# Side-chain replacements in a minibinder for an ASCH domain protein

How can a small protein grip a surface that mixes positive charge with aromatic rings? The site considered here, on an ASCH domain-containing protein from Thermoplasmata, poses that problem. Its lysines and arginines offer salt bridges and its rings offer nonpolar packing, but any polar group drawn into the interface must give up some of its water.

Target sequence: MRERSVPVNFTVESLEKPLGERRVKATIRSRGYIRKHGLKPGEKIEVKYRRKRVGFAVIIKVRRMSYDDLYNPEVFQKAGFTSADELIKVVKGFFSWQWRRIKAGKQKMYFIEFRWI

Starting 65-residue minibinder: MKVKLTPARRALLLELMDKEELEEMQRELKSPREIFQAAYNQYRDDEEHVDSLKAILEEIEEEDQ

Here is the predicted structure of the unmutated complex.
């Protein structure tokens, strides 16, 4: 029986309004983050912006993704961005040390898709 | 060639990433400072660990003085 939700926090300033409007439907995280927090389909999450609750959601999909996926409108729009370039700037900042391997297809990121409750 | 980490610092990083990822960081980056800066950047949304990562960066800054 699940009695609590896993907190999933966002700090990127440009996401405040999209989060408040429920337009963010996904987040890109590392394998380590997913494993340590038990993020899997069916899990209830507490979505937060800078440690403040925005609402609750349910994870519907967790999948590996490549650099090329960042150019897919379904990816950058669900992540809350208006262009691939906007998403890439943010993701590069989070994954800076492995960015060359990500671009070369030698390392993957993870796309966590969720549905607001 | 591989950056050395204290057991306590290595243990913290292994709470965030698997052993393979950490060993790759130790081979590719040049110092404990670079490793913890990269970890902080990657996990700054992780409210559970971000304060510990920041505290270690502060310790390293004092050591580098």

All structures and binding outcomes here come from computation, and none has been measured. Each variant makes a single replacement in the binder and is compared with the baseline, the best design up to that point. A replacement is carried forward only where stated.

## p.Leu29Gly

Binder Leu29, in a loop, rests against target Trp97. What happens when glycine removes its side chain?

Result: Predicted affinity is lower. Gly29 makes no lasting target contact, and binder Gln42 loses its hydrogen bond to Trp97. New polar contacts elsewhere, including a salt bridge from binder Glu15 to target Lys36, apparently cannot make up for uncovering the ring.

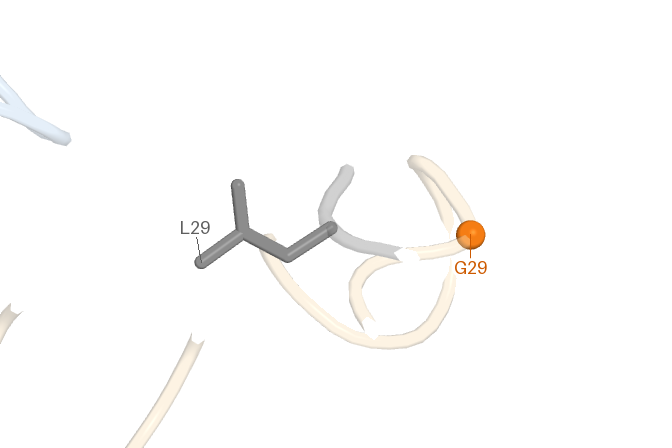
The p.Leu29Gly site with the old binder laid onto the new pose, old side chain gray and new orange; target residues, blue in these close-ups, are too distant to appear. Only one of the repeated predictions is pictured each time, with dashes for its possible hydrogen bonds; the text goes by what most predictions agree on, which may be fewer bonds.

## p.Glu21Thr

Binder Glu21, in helix 2, also packs against target Trp97. How does a shorter, uncharged threonine fare?

Result: The variant is predicted to bind worse. Thr21 still touches Trp97, while binder Gln42 shifts its packing from target Phe95 to Phe94. These contacts offer no clear explanation, though threonine's poor fit to helices may contribute.

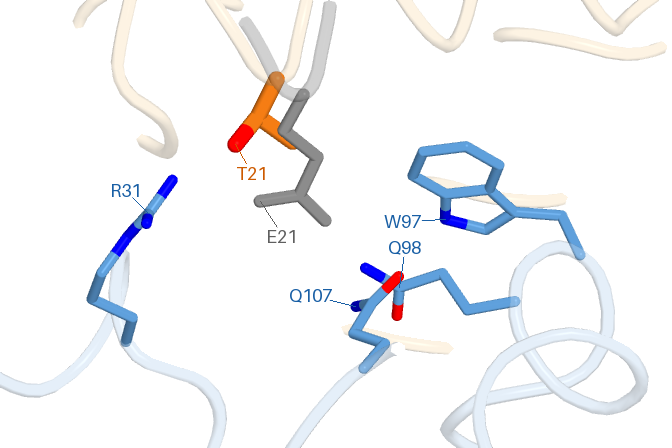
The p.Glu21Thr site with target Arg31, Trp97, Gln98 and Gln107.

## p.Leu16Tyr

From helix 1, binder Leu16 only grazes target Gly32, Tyr33 and Lys36. What does an aromatic ring do here?

Result: The replacement is computed to be unfavorable. Tyr16 brushes Gly32 and Tyr33 and no longer reaches Lys36. It seems to add bulk without finding a surface to pack on.

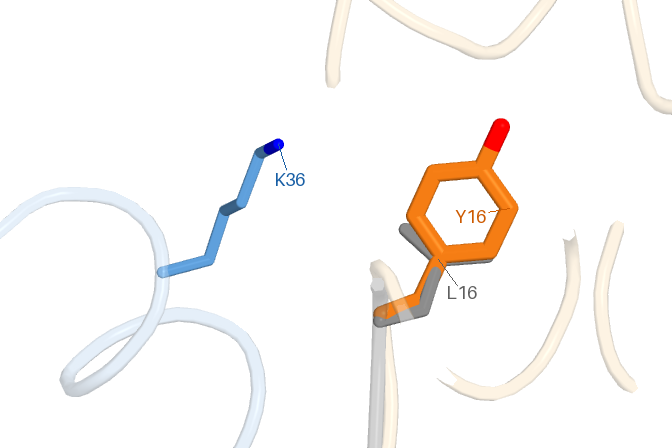
The p.Leu16Tyr site with target Lys36.

## p.Glu24Leu

Binder Glu24, in helix 2, packs against target Trp97 and Arg101 and forms a salt bridge with the arginine. How does nonpolar leucine compare?

Result: Leucine is predicted to improve binding. It keeps the packing on both residues while giving up the salt bridge. A plausible reason is that holding a carboxylate beside the tryptophan costs more in lost hydration than the ion pair returns. Leu24 joins the baseline.

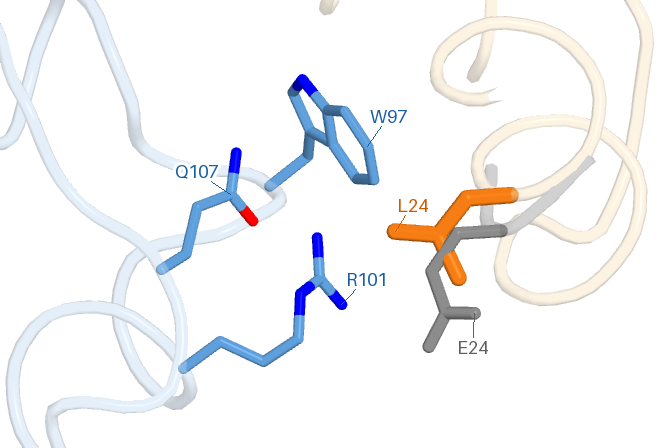
The p.Glu24Leu site with target Trp97, Arg101 and Gln107.

## p.Glu47Arg

Binder Glu47, in the loop after helix 3, lies against target Lys48 and Arg51 and makes a salt bridge to the lysine. What follows from reversing its charge?

Result: Predicted affinity is far lower. The complex can no longer be modelled with confidence, so no new contacts can be assigned. Repulsion between the arginine and the two basic target residues is the likely cause.

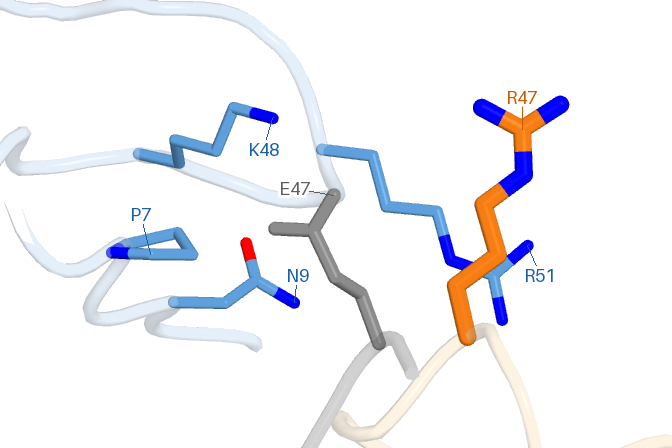
The p.Glu47Arg site with target Pro7, Asn9, Lys48 and Arg51.

## p.Leu16Ala

Binder Leu16 still sits at the fringe of target Gly32, Tyr33 and Lys36. What if it shrinks to alanine?

Result: This variant is superior by the score. Ala16 grazes the same residues. Elsewhere, binder Asp46 gains packing on target His37, and binder Glu28 loses its salt bridge to target Arg101. Taken with the tyrosine result, this suggests that a small side chain lets the surfaces settle together more easily. Ala16 joins Leu24 in the baseline.

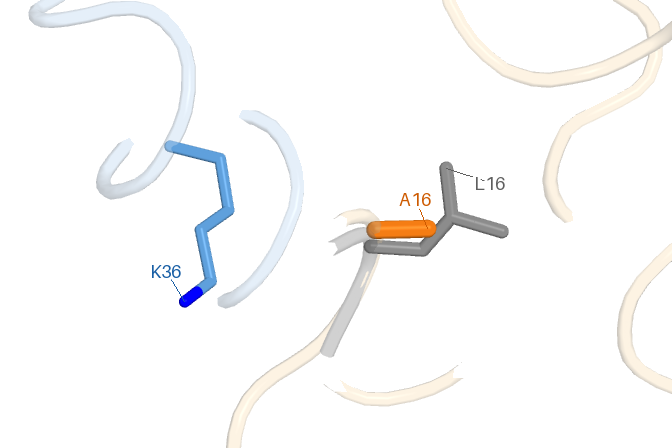
The p.Leu16Ala site with target Lys36.

## p.Asp46Ala

Binder Asp46, in the loop after helix 3, packs against target Tyr33 and His37 and hydrogen-bonds to the histidine. Can alanine take its place?

Result: Alanine is predicted to impair binding severely, and no reliable pose emerges. A methyl group cannot accept a hydrogen bond, so the loop probably loses an anchor, and perhaps some of its shape.

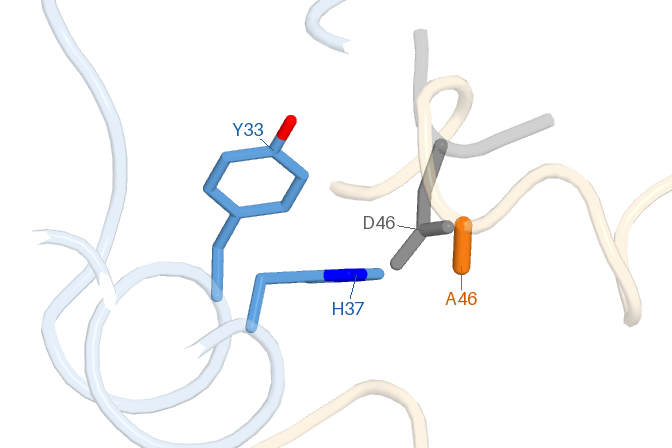
The p.Asp46Ala variant laid onto the earlier design's pose, with target Tyr33 and His37.

## p.Arg9Gln

Binder Arg9, in helix 1, has no persistent contact with the target. Does exchanging its positive charge for glutamine's amide matter?

Result: Predicted affinity is essentially unchanged. Gln9 also stays clear of the target, so the position is probably too remote for its charge to count.

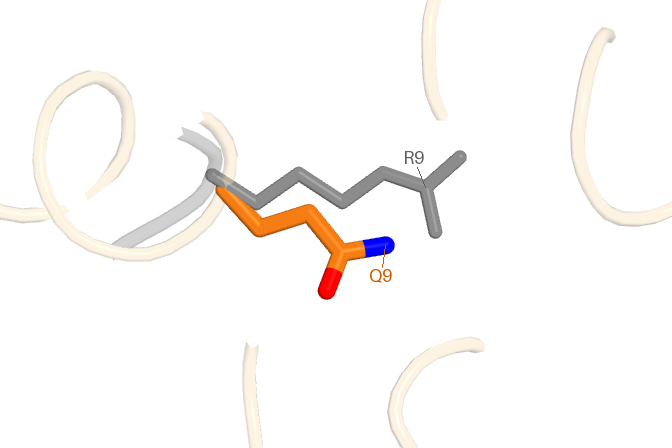
The p.Arg9Gln site, with no target residue near enough to draw.

## p.Glu15Ala

Binder Glu15, in helix 1, makes only glancing contact with target Lys36. What is the effect of trimming it to alanine?

Result: The variant and the baseline are about level by the score. Ala15 skims Lys36 as well. Opposite charges that are only loosely associated seem to contribute little.

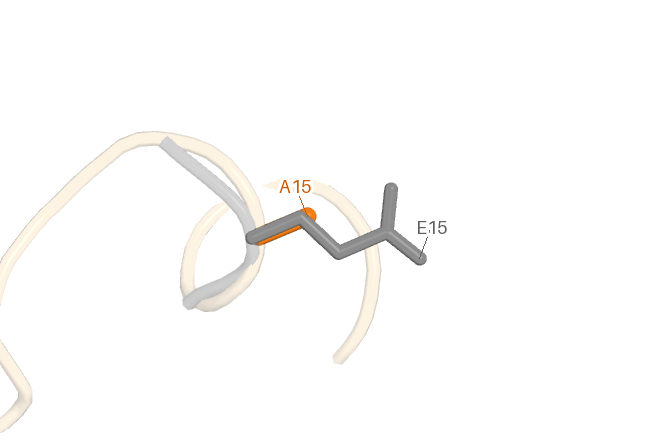
The p.Glu15Ala site, with no target residue within drawing range.

## p.Glu21Arg

In the current baseline, binder Glu21 lightly touches target Ser30, Gly32, Trp97 and Gln98. How is a long, positive side chain received?

Result: The replacement is computed to be strongly unfavorable, and the binder's placement becomes uncertain. Arginine may crowd this spot or be repelled by the basic surface around it. Threonine also lacks the negative charge and also lowers predicted affinity, so the acid may matter despite its light contacts.

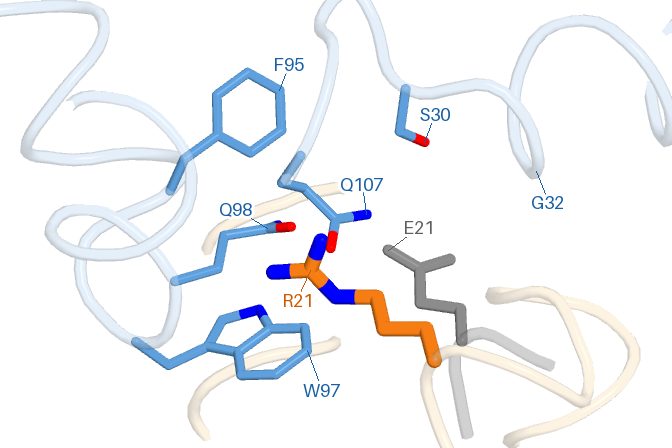
The p.Glu21Arg variant laid onto the earlier design's pose, with target Ser30, Gly32, Phe95, Trp97, Gln98 and Gln107.

## p.Leu24Gln

Binder Leu24 lies against target Trp97 and Arg101. What does glutamine, polar but uncharged, do in its place?

Result: The variant is predicted to bind about equally well. Gln24 packs on the same residues. Because glutamine closely resembles glutamate in shape, the earlier gain probably owes more to removing the charge than to leucine's hydrophobicity. The baseline keeps Leu24.

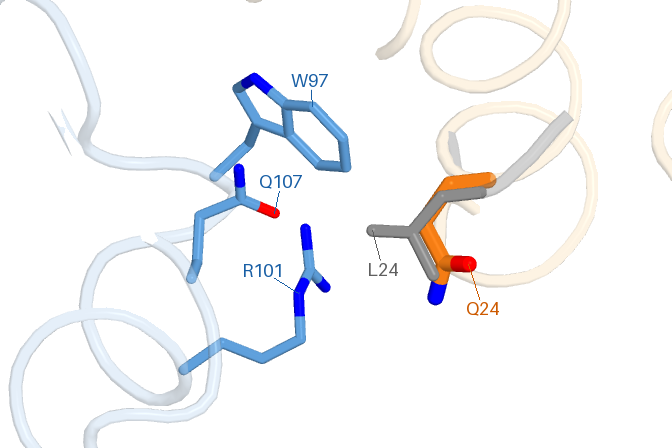
The p.Leu24Gln site with target Trp97, Arg101 and Gln107.

## p.Glu47Ser

Binder Glu47 pairs with target Lys48 and packs beside Arg51. How does a small, neutral serine perform?

Result: Serine is inferior by the score. It touches target Asn9 and Arg51 but loses both the packing and the salt bridge with Lys48. The penalty is milder than with arginine, as expected if serine removes an attraction without adding a repulsion.

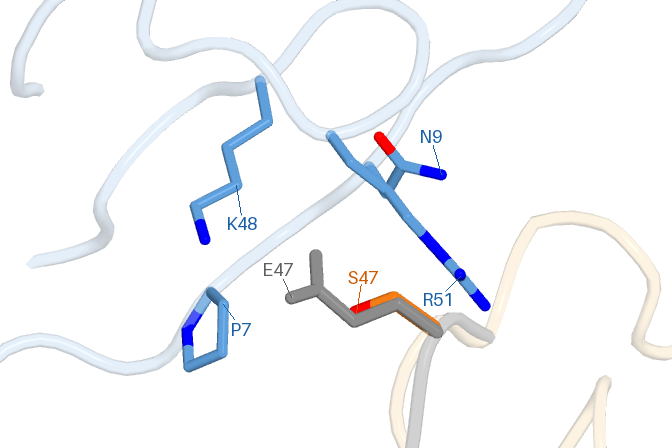
The p.Glu47Ser site with target Pro7, Asn9, Lys48 and Arg51.

## p.Arg44His

Binder Arg44, in the loop after helix 3, packs on target Phe94 and hydrogen-bonds to the backbone of target Gly93. Can histidine stand in?

Result: The variant is predicted to bind much worse. His44 keeps contact with Phe94 and both touches and hydrogen-bonds to target Thr11, but the bond to Gly93 disappears. Binder Glu20 also loses a salt bridge to target Arg31. Histidine probably lacks the reach to lie along the phenylalanine and bond to the backbone as well.

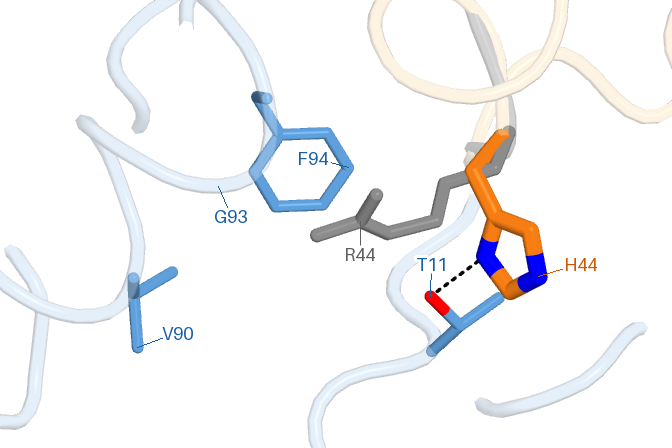
The p.Arg44His site with target Thr11, Val90, Gly93 and Phe94.

## p.Ala38Leu

Binder Ala38, in helix 3, sits against target Trp97. What comes of offering the ring a larger nonpolar partner?

Result: Leucine is predicted to impair binding. It packs on Trp97, but binder Leu29 loses its contact with that ring. Binder Gln42 gains packing on target Phe94 while losing their backbone-to-backbone hydrogen bond. The branched side chain seems to displace existing packing rather than add to it.

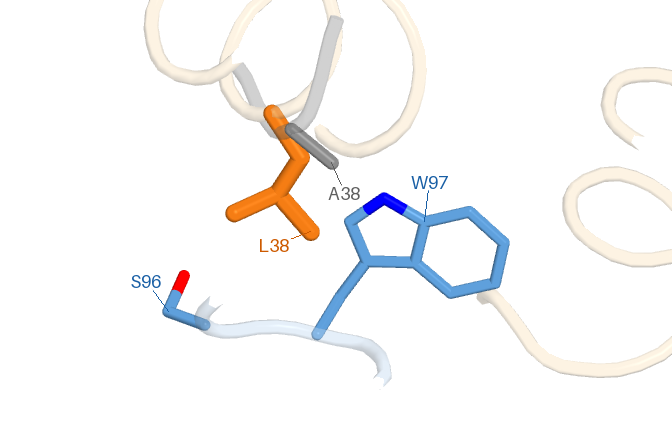
The p.Ala38Leu site with target Ser96 and Trp97.

## p.Leu14Tyr

Binder Leu14, in helix 1, hydrogen-bonds to target Lys36 through its backbone. How does tyrosine behave here?

Result: Predicted affinity falls. The backbone bond persists, binder Glu28 gains packing on target Trp97, and binder Gln42 gains a hydrogen bond to target Ser30. Nothing in these contacts accounts for the decline.

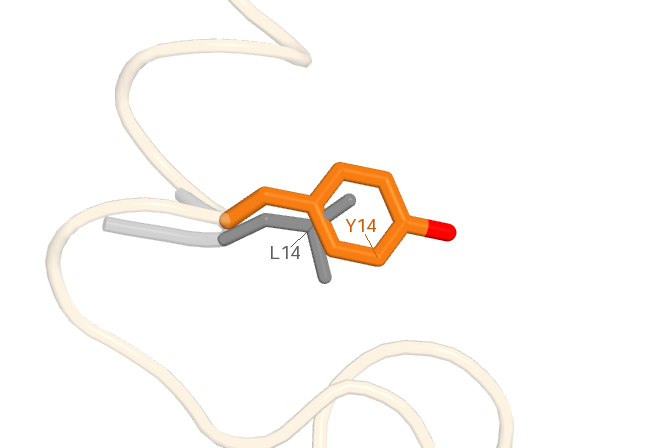
The p.Leu14Tyr site, with no target residue close enough to show.

## p.Leu14Phe

Binder Leu14 again starts with its backbone bond to target Lys36. What about a ring without the hydroxyl?

Result: Phenylalanine is computed to be roughly neutral. The backbone bond remains, and binder Asp18 gains contact with target Gly32. Since a ring is tolerated, tyrosine's penalty may stem from its hydroxyl.

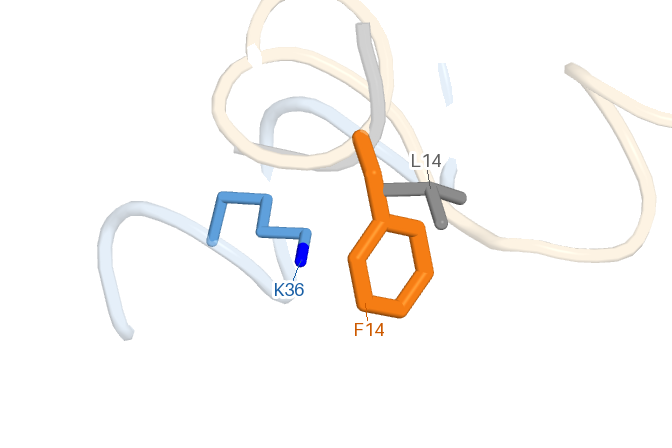
The p.Leu14Phe site with target Lys36.

## p.Glu47Tyr

Binder Glu47 meets target Lys48 and Arg51 with a carboxylate. How does a broad ring tipped with a hydroxyl compare?

Result: The variant is far inferior by the score. Tyr47 packs against target Pro7, Asn9, Lys48 and Arg51 and hydrogen-bonds to Lys48, but the salt bridge is gone. All the replacements at this position point to a need for negative charge, and tyrosine's bulk may explain why it fares worse than serine.

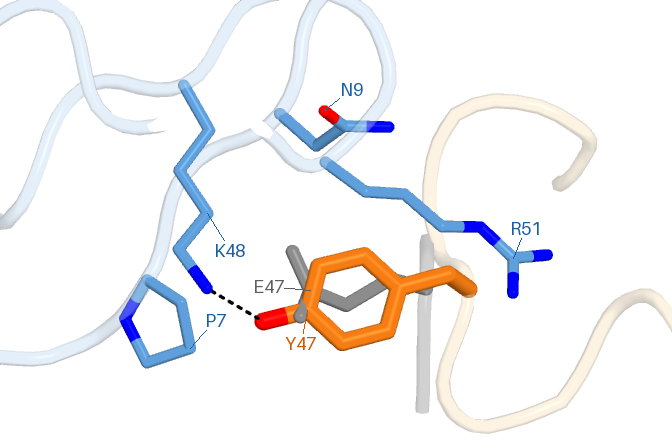
The p.Glu47Tyr site with target Pro7, Asn9, Lys48 and Arg51.

## p.Leu14Val

Binder Leu14 engages target Lys36 by its main chain alone. Does a shorter, branched valine change matters?

Result: Predicted binding stays about the same. Val14 keeps the backbone bond, and binder Gln42 gains a hydrogen bond to target Ser30. Nonpolar side chains of different sizes appear interchangeable here, which fits a contact made by the backbone.

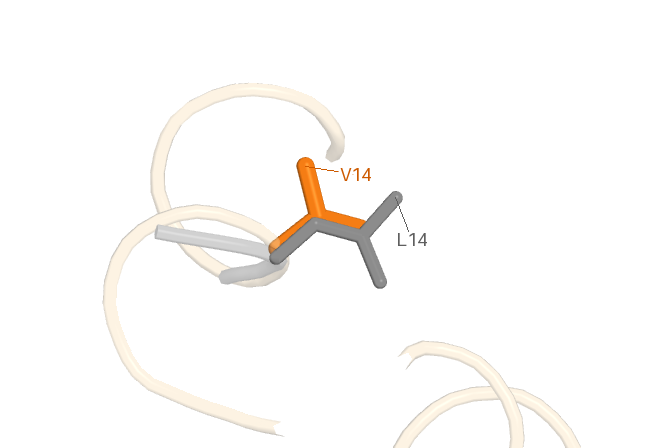
The p.Leu14Val site, with no target residue near enough to appear.

## p.Ala38Asn

Binder Ala38 presents a methyl group to target Trp97. How does asparagine's amide fit?

Result: Predicted affinity shows no clear change. Asn38 packs on Trp97 and hydrogen-bonds to target Ser96, perhaps offsetting the loss of the backbone bond between binder Gln42 and target Phe94. Unlike leucine, it leaves binder Leu29 on the tryptophan, which may explain why it is tolerated.

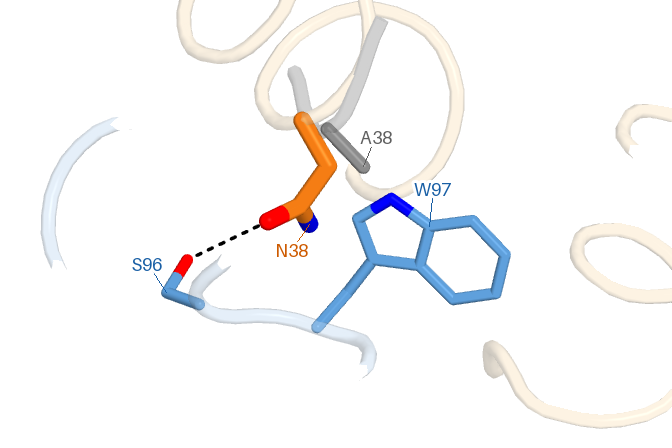
The p.Ala38Asn site with target Ser96 and Trp97.

## The final design

The best design overall carries p.Glu24Leu and p.Leu16Ala. It is predicted to bind far better than the starting design, and its interface is modelled with confidence.

Final sequence: MKVKLTPARRALLLEAMDKEELELMQRELKSPREIFQAAYNQYRDDEEHVDSLKAILEEIEEEDQ

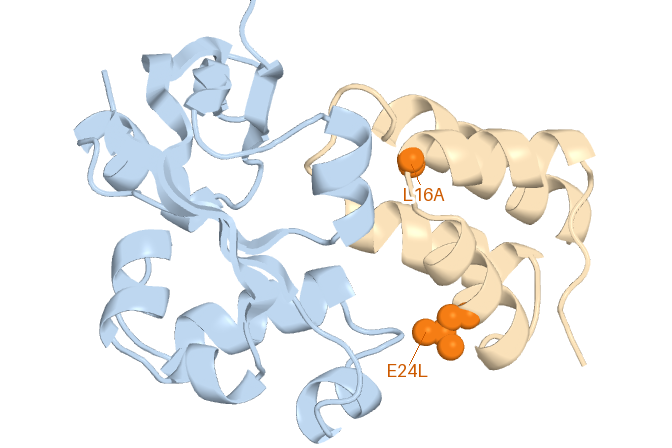
The whole final complex, with the target pale blue, the binder pale orange and the side chains that differ from the start as orange spheres.

## What this target asks of a binder

The predictions favor uncharged packing around target Trp97, supplied by binder Leu24, Met25, Leu29 and Ala38. Leucine and glutamine both serve at position 24, and alanine and asparagine at 38. Stripping the side chain from 29 or putting leucine at 38 is disfavored.

The loop after helix 3 is especially sensitive. The predictions favor binder Arg44 against target Gly93 and Phe94, binder Asp46 against target Tyr33 and His37, and binder Glu47 against target Lys48 and Arg51. Binder Gln42, Tyr43 and Asp45 also carry the modelled interface, with Asp45 engaging target Asn9, Phe10, Thr11 and Arg29, although none of them is tested by replacement.

At the edges, the predictions favor a small residue at binder position 16, a nonpolar one at 14 and glutamate at 21, while 9 and 15 tolerate the replacements tried. They argue against arginine at 21 or 47, tyrosine at 14, 16 or 47, and judging a salt bridge without its surroundings: the one at 47 appears important, whereas the one at 24 is better given up.